Interviewer: Which surface of the transcriptional regulator CtsR, from Bacillota, does this nanobody cover?

Designer: A largely hydrophobic patch between helices, and an exposed loop beside it. Structures and outcomes here are computed, so real binding may differ.

Interviewer: The target sequence is: MARLSDIIEEFIKEMFNNNSNNNVIFIKRNELADQFRCAPSQINYVLTTRFTYEKGYLIESKRGGGGHIAIKQLEKDCFNNREEVINESIGDTITYHNASALLDHLHESEIISKRECEIMKMAVNDRSLASSENRNKVRADILKGMIMIILS

The starting nanobody, numbered sequentially rather than by an antibody scheme, is: QVKLEESGGGSVQAGGSLRLSCAASGHIRNINAMGWFRQVPGKEREGVARIRASDGRTWYADSVRDRFTISQDNAKNTVYLQMNSLKLEDTAIYYCTLELRVPALPGLTRNVWGQGTQVTVSS

The two are predicted to dock like this:
């Protein structure tokens, strides 16, 4: 016996199969609810229970009258190109504020210890990089290398 | 703390079959994929097979495509590698991997590795 939430989940998953290589689909909650003849709250239930970060998805709701919900699929078909994703996530430059915030988040997520976090912050702070004319670039390069090792 | 337990390795004659198993245990969150790598001593590890946790979509290295099959049992957090038509060049240490998503860096994963199991193919 197929439950409505299973049917809605499968429909949304098929949208990813039909999408050109973008890993992002857009839906309008009320339009989908009308299609399946259900309450919008049922669509919300499916999104919050079947399309979670734990299952490899990110949900973004657009504020205002647009009504679009973006569902980004984080999983890849093949083994990760970790270096490429790190480069995109950190960029060519990074401020100490943003680097420190990232390191704090890694610590809160138990990826690194408090001592590791403190050492990494010292390695990339402004005092440590004082002799560089391109601190934000050097900081990004160092941070990328550290993260590559931590995640390997 | 996540732990991977591999089994099923051993010796087999060329043309034979083996089935590897890998069970994940412990506090497991944010599973992205499970898979298998192999390593011949003195060479870098190479990916063999991968199964995406969310929908079971599979990937295979060209050298094993159509001979190896990866599958999963989500209820037991277990992944299997069925290896058919084994060749001498399949001799290697096979490592199970568990890819966990890193919340701080969306799109990135952290690997948990098994201890490795020896597969030896003889003529």
């Amino acid at each position: 016996m197929a439950r409505l939430s299973d049917i809605i989940e499968e429909f949304i998953k098929e949208m990813f199969n039909n999408n050109s290589n973008n890993n992002v689909i857009f839906i309008k909650r009320n339009e989908l609810a009308d299609q399946f003849r259900c309450a919008p709250s049922q669509i919300n239930y499916v999104l919050t229970t079947r399309f979670t970060y734990e299952k490899g998805y990110l949900i973004e709701s657009k504020r205002g009258g647009g009504g679009h919900i973006a569902i980004k699929q984080l999983e890849k078909d093949c083994f990760n190109n970790r270096e490429e994703v790190i480069n995109e996530s950190i960029g060519d430059t990074i401020t100490y504020h943003n680097a420190s915030a990232l390191l704090d988040h890694l610590h809160e997520s138990e990826i690194i210890s408090k001592r590791e976090c403190e050492i990494m912050k010292m390695a990339v702070n402004d005092r440590s990089l004082a002799s560089s004319e391109n601190r934000n670039k050097v900081r990004a390069d160092i941070l990328k290398g550290m993260i590559m090792i931590i995640l390997s | 703390q996540v732990k991977l337990e591999e089994s099923g390795g051993g010796s087999v004659q060329a043309g034979g079959s083996l089935r590897l198993s890998c069970a994940a245990s412990g506090h497991i969150r944010n599973i992205n994929a499970m898979g298998w790598f192999r390593q011949v001593p003195g060479k870098e590890r190479e990916g063999v097979a991968r199964i995406r946790a969310s929908d079971g979509r599979t990937w295979y290295a060209d050298s094993v495509r159509d001979r190896f099959t990866i599958s999963q049992d989500n209820a037991k957090n277990t992944v299997y590698l069925q290896m058919n038509s084994l060749k001498l060049e399949d001799t290697a240490i096979y490592y199970c991997t568990l890819e966990l998503r890193v919340p701080a860096l969306p799109g990135l994963t952290r690997n948990v590795w098994g201890q490795g199991t020896q597969v030896t193919v003889s003529s």

Each variant faces the reference, the best design so far. Changes name binder residues, and their partners belong to the target. Is Asn32→Asp a gain-of-affinity substitution?

Designer: Yes, predicted affinity improves, and this becomes the reference. In CDR1, Asn32 rests against the target's Glu75, while Asp has no steady partner. The contacts don't explain the gain.

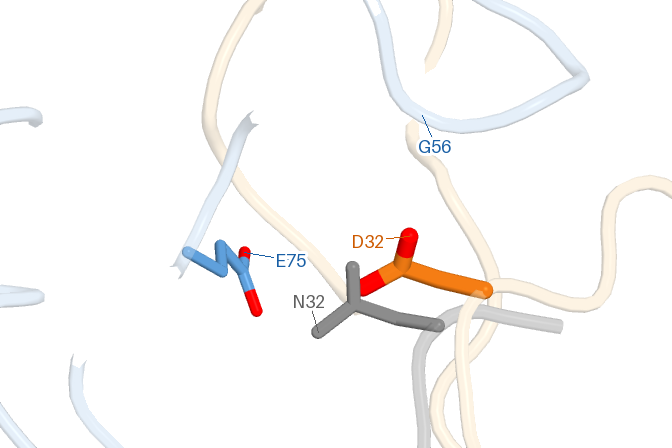
Asn32→Asp near target Gly56 and Glu75, with the old side chain gray, the new one orange and target residues blue. Each close-up shows one of several predicted models, with close polar atoms joined by dashes; some don't hold up in repeat predictions, and the text doesn't count them.

Interviewer: True or false: Arg110→Asp would cost some binding.

Designer: True, binding is predicted to drop. Both CDR3 side chains touch Ile111 and Leu151, but binder Asn111 loses its backbone hydrogen bond to Leu151. Negative charge may suit this spot poorly.

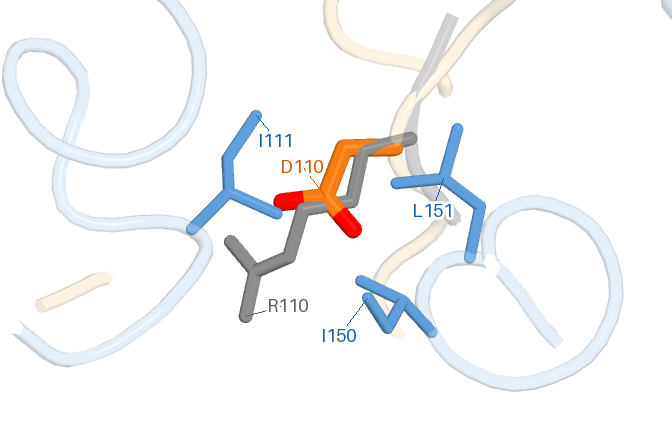
Arg110→Asp near target Ile111, Ile150 and Leu151.

Interviewer: What's Arg57→Ile/Arg101→Leu/Leu108→Val/Asn111→Asp likely to do?

Designer: Likely diminish binding sharply, with no reliable pose. In the reference, Arg101 hydrogen-bonds to the backbone of Tyr53 and Glu54, and Leu108 lies against Val85, Ile86 and Leu151. No single change can be blamed.

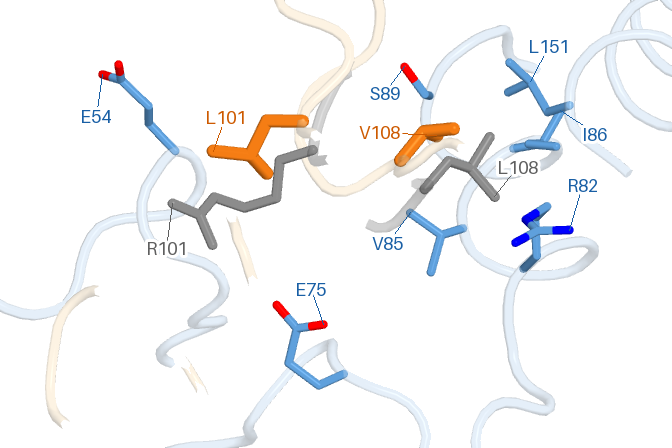
Leu108→Val and Arg101→Leu near target Glu54, Val85, Ile86 and Leu151.

Interviewer: If Val102→Tyr were built, would it beat the reference?

Designer: Probably not; it should fall far short, and its placement is uncertain. Val102, in CDR3, touches the target's Ile111 and makes a backbone hydrogen bond to Tyr53. A ring may not fit there.

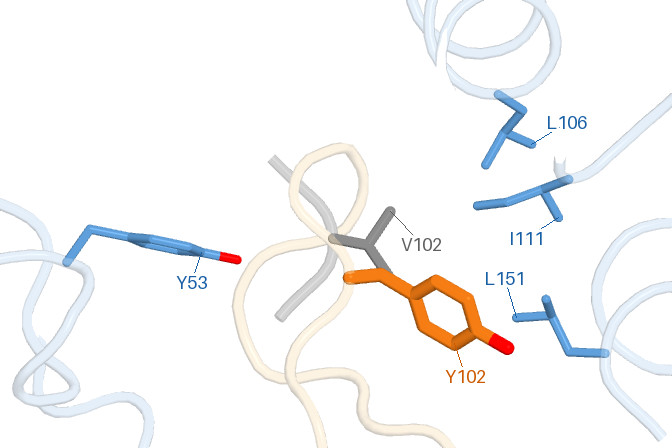
Val102→Tyr near target Tyr53, Leu106, Ile111 and Leu151.

Interviewer: Does Trp59→Ile raise affinity?

Designer: No, predicted affinity is about unchanged. In CDR2, Trp59 covers Cys78 and Phe79 of the target's loop. Ile keeps only Phe79, so the large ring seems dispensable.

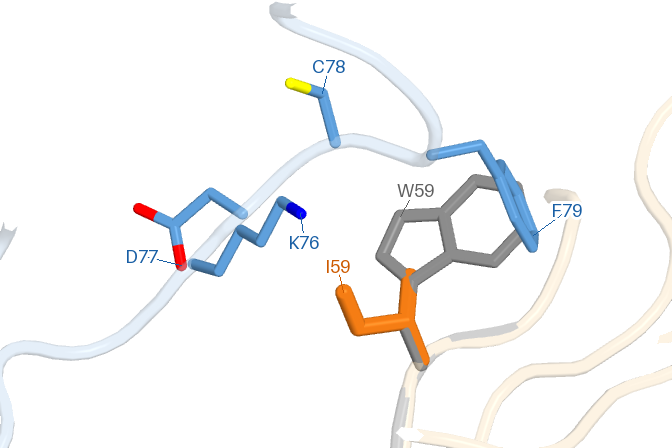
Trp59→Ile near target Cys78 and Phe79, with the old binder laid onto the new pose.

Interviewer: True or false: Pro106→Tyr would weaken binding.

Designer: True, as modelled. Pro106 grazes Val85 and Ser89, Tyr only Val85, and the binder shifts. Proline's rigidity may help shape CDR3.

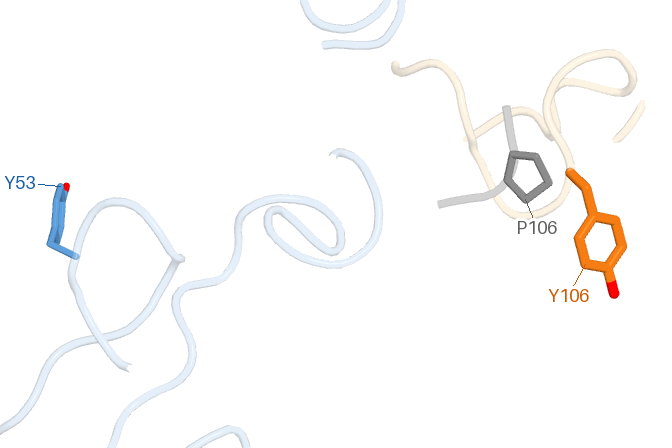
Pro106→Tyr near target Tyr53.

Interviewer: What should Asn111→Trp do?

Designer: Likely nothing much. This CDR3 residue keeps its backbone bond to Leu151 and adds contact with Phe79, Arg82 and Ser152. Covering more surface doesn't always help.

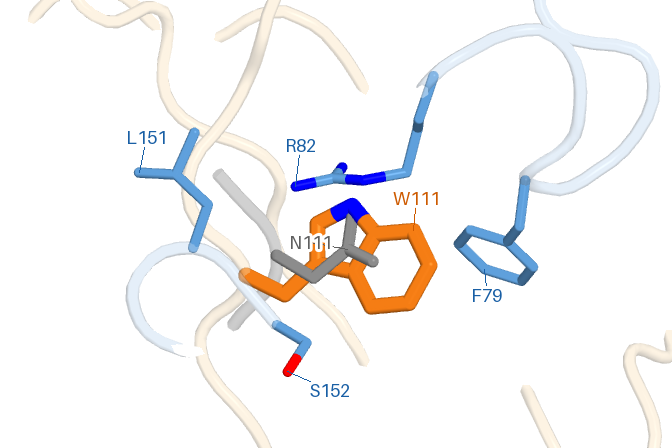
Asn111→Trp near target Phe79, Arg82, Leu151 and Ser152.

Interviewer: Would Asp32→Thr beat the reference?

Designer: Probably not; they'd be about even. Thr brushes Glu75, and binder Arg57 gains a salt bridge to Asp77, while binder Leu105 leaves Ile147. Position 32 apparently needs no charge.

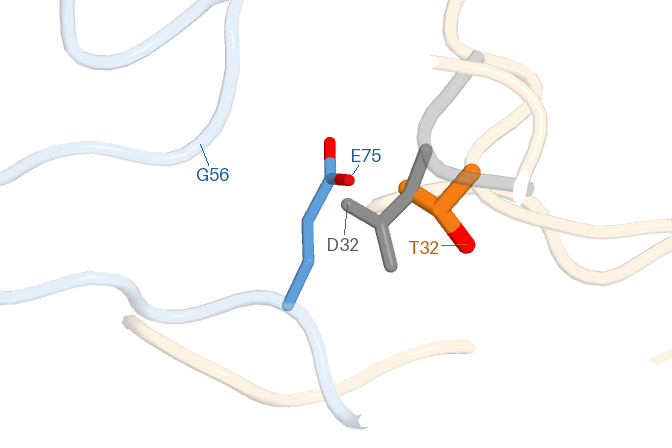
Asp32→Thr near target Gly56 and Glu75.

Interviewer: Is Leu108→Phe a gain for affinity?

Designer: No, predicted affinity falls steeply, and no dependable pose emerges. Leu108 sits among Val85, Ile86 and Leu151, where a rigid ring probably lacks room.

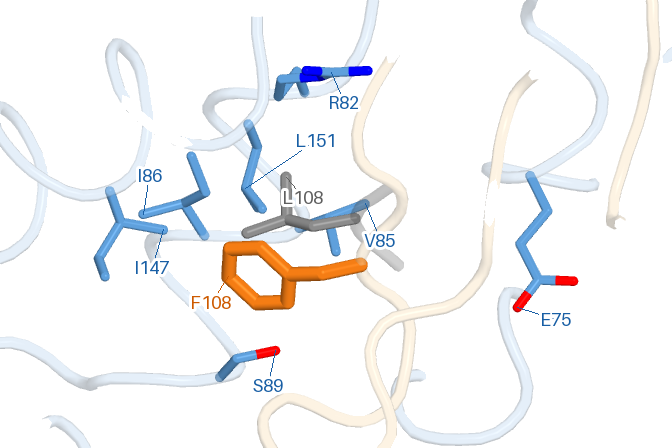
Leu108→Phe near target Val85, Ile86 and Leu151.

Interviewer: True or false: Arg101→Leu alone would cost binding.

Designer: False; binding is expected to hold. Leu gives up the hydrogen bonds to Tyr53 and Glu54 and finds no steady partner. Those bonds look optional, and this change alone doesn't explain the earlier combination's collapse.

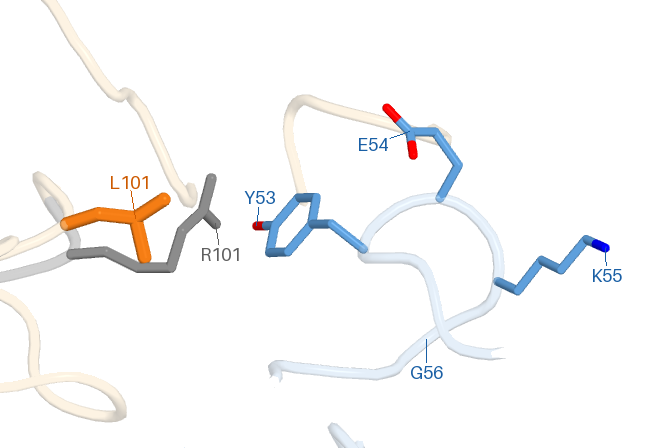
Arg101→Leu near target Tyr53 and Glu54.

Interviewer: What's Arg110→Lys likely to do?

Designer: Likely enhance binding greatly, making this the reference. Lys keeps the contacts with Ile111 and Leu151 and adds a hydrogen bond to the target's Ile111 backbone as the binder shifts. Its compact positive tip may reach a carbonyl that Arg fits less well and Asp cannot donate to.

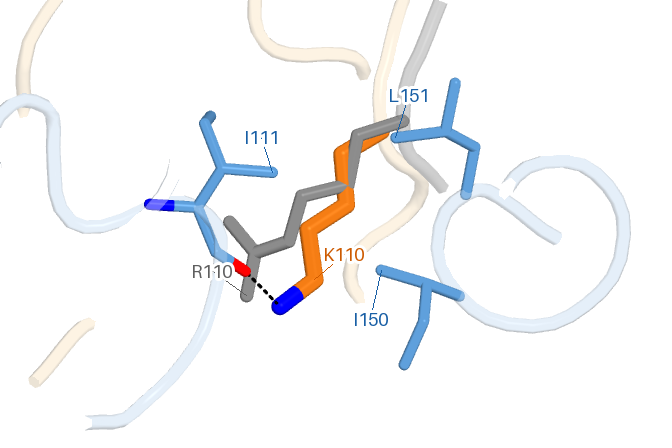
Arg110→Lys near target Ile111, Ile150 and Leu151.

Interviewer: Would Arg52→Tyr/Trp59→Leu/Leu108→Ala/Asn111→Thr outdo that?

Designer: Most likely, yes, and all four carry forward. The pose moves again. Leu59 spans Asp77, Cys78 and Phe79, where Trp now meets only Asp77, and Thr111 adds a hydrogen bond to Arg82. Tyr52 grazes Cys78 instead of Leu74, and Ala108 trades leucine's packing for light contact. The credit can't be divided.

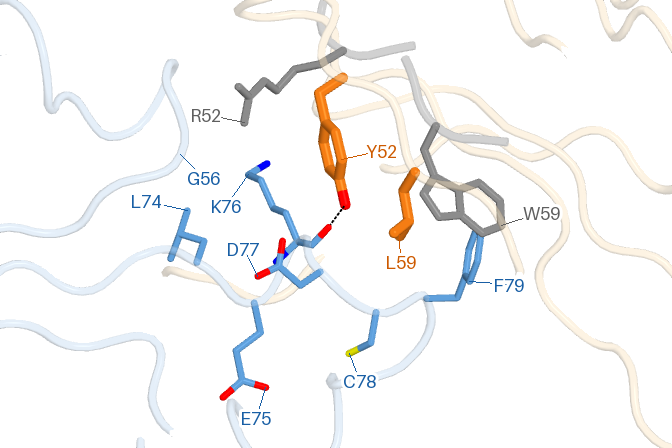
Trp59→Leu and Arg52→Tyr near target Leu74, Asp77, Cys78 and Phe79.

Interviewer: Does Ala108→Tyr increase affinity?

Designer: No, the prediction is far weaker, without a trustworthy pose. Ala108 only skims Tyr53, Val85 and Leu151, yet Tyr fares like Phe, again suggesting too little room for a ring.

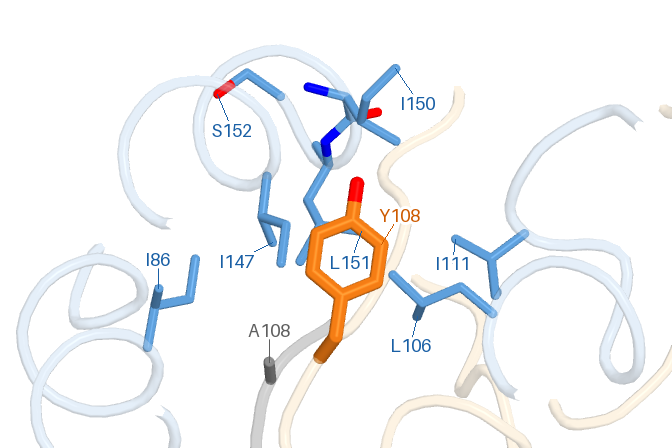
Ala108→Tyr, laid onto the reference pose, near target Ile86, Ile147 and Leu151.

Interviewer: True or false: Asp55→Glu/Arg57→Asn/Gly107→Arg/Thr109→Leu would cost binding.

Designer: True, the predicted loss is large. Arg107 gains a salt bridge to Glu88, but the binder moves, position 57 leaves Lys76, and binder Arg50 and Lys110 lose their bonds to Phe79 and Ile111. The changes' individual effects are unresolved.

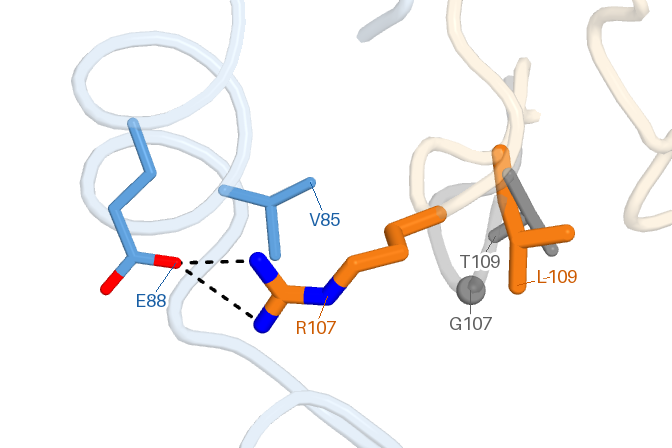
Gly107→Arg and Thr109→Leu near target Val85 and Glu88, with the old binder laid onto the new pose.

Interviewer: What would Leu59→Ile do?

Designer: Likely little. Ile lets go of Cys78 but keeps Asp77 and Phe79. Either hydrophobic shape seems to serve.

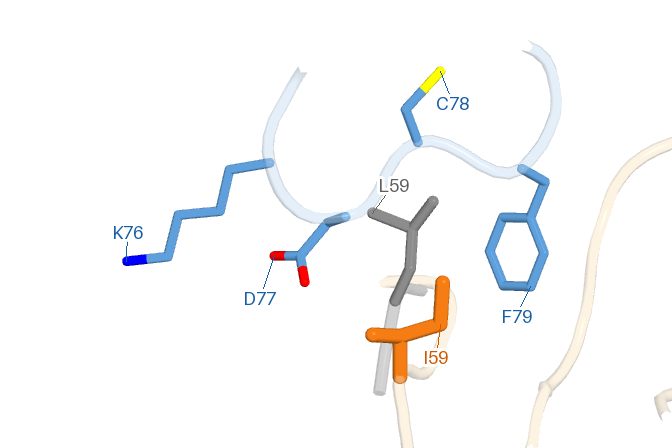
Leu59→Ile near target Asp77, Cys78 and Phe79.

Interviewer: If built, would Ala104→Leu beat the reference?

Designer: Probably not; it would fall short. Ala104, in CDR3, nestles against His105 and Leu106. Leu meets Leu102 and His105, and binder Lys110 and Trp113 lose their bonds to Ile111 and Ser152. The bulk may push the binder out of place.

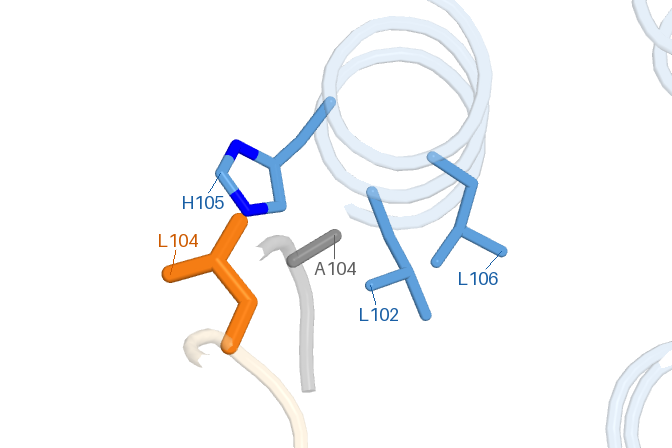
Ala104→Leu near target Leu102, His105 and Leu106.

Interviewer: Is Arg57→Leu an affinity gain?

Designer: No, it reduces predicted affinity. Arg57, in CDR2, lies along Lys76. Leu has no lasting partner, the pose shifts, and binder Leu59 loses Asp77. This charged edge may prefer a long polar side chain.

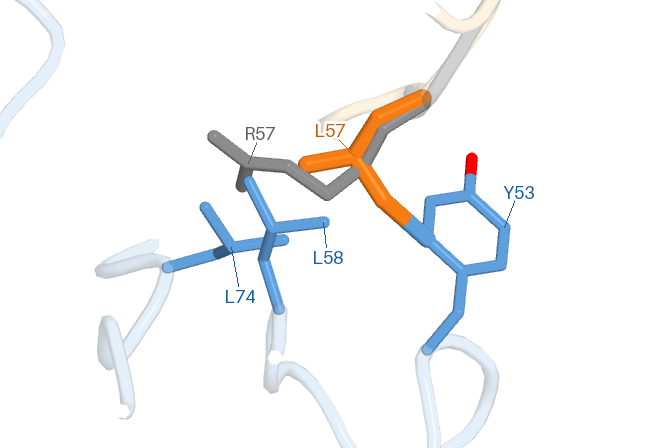
Arg57→Leu near target Tyr53, Leu58 and Leu74, with the old binder laid onto the new pose.

Interviewer: True or false: Arg50→Lys/Ser54→Tyr/Arg57→Trp/Thr111→Trp would lose binding.

Designer: True, in the prediction. Trp57 still meets Lys76, but positions 50, 54 and 111 lose hydrogen bonds to Phe79, Glu54 and Arg82, respectively. Packing may not make up for those bonds, though no change is isolated.

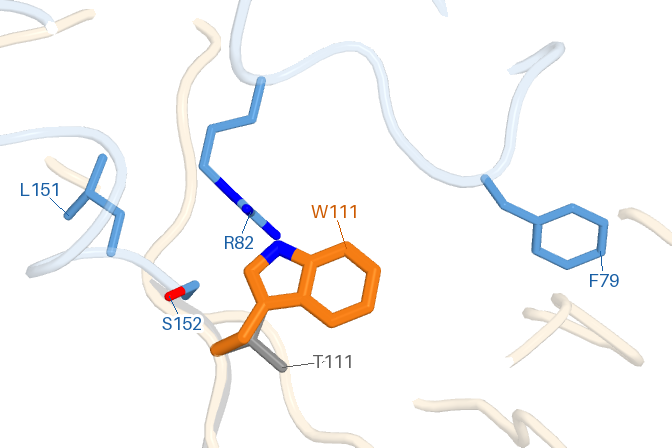
Thr111→Trp near target Phe79, Arg82, Leu151 and Ser152.

Interviewer: Which design comes out best?

Designer: Asn32→Asp/Arg52→Tyr/Trp59→Leu/Leu108→Ala/Arg110→Lys/Asn111→Thr, predicted to bind far better than the start, with a confidently modelled interface.

Its sequence is: QVKLEESGGGSVQAGGSLRLSCAASGHIRNIDAMGWFRQVPGKEREGVARIYASDGRTLYADSVRDRFTISQDNAKNTVYLQMNSLKLEDTAIYYCTLELRVPALPGATKTVWGQGTQVTVSS

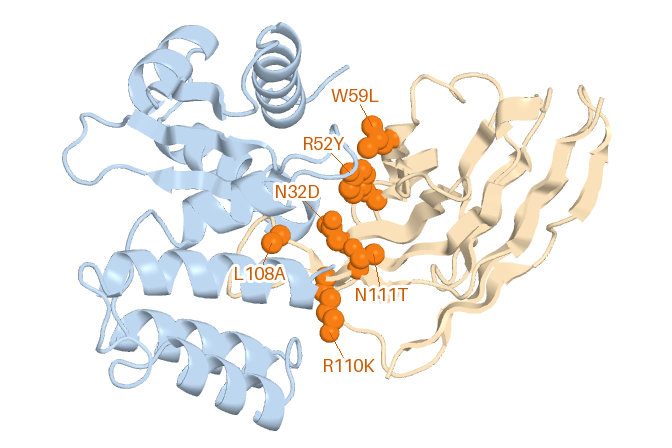
The final complex, with the target pale blue, the binder pale orange and changed side chains as orange spheres.

Interviewer: What does this target want from a binder?

Designer: The predictions favor a closely fitting hydrophobic CDR3 on the helices: binder Val102 against Ile111 and Leu151, small Ala104 against His105 and Leu106, Leu105 against Leu102 and Ile147, and proline at 106. Polar anchors border it. Lys110, the clearest single gain, bonds to the target's Ile111 backbone, while binder Glu99, Thr109 and Thr111 engage Arg82.

On the target's loop, they favor Phe79 enclosed by binder Phe37, Arg50 and a hydrophobic residue at 59, with Arg57 beside Lys76. They argue against aromatic rings at binder positions 102, 106 and 108, leucine at 57 or 104, and aspartate at 110.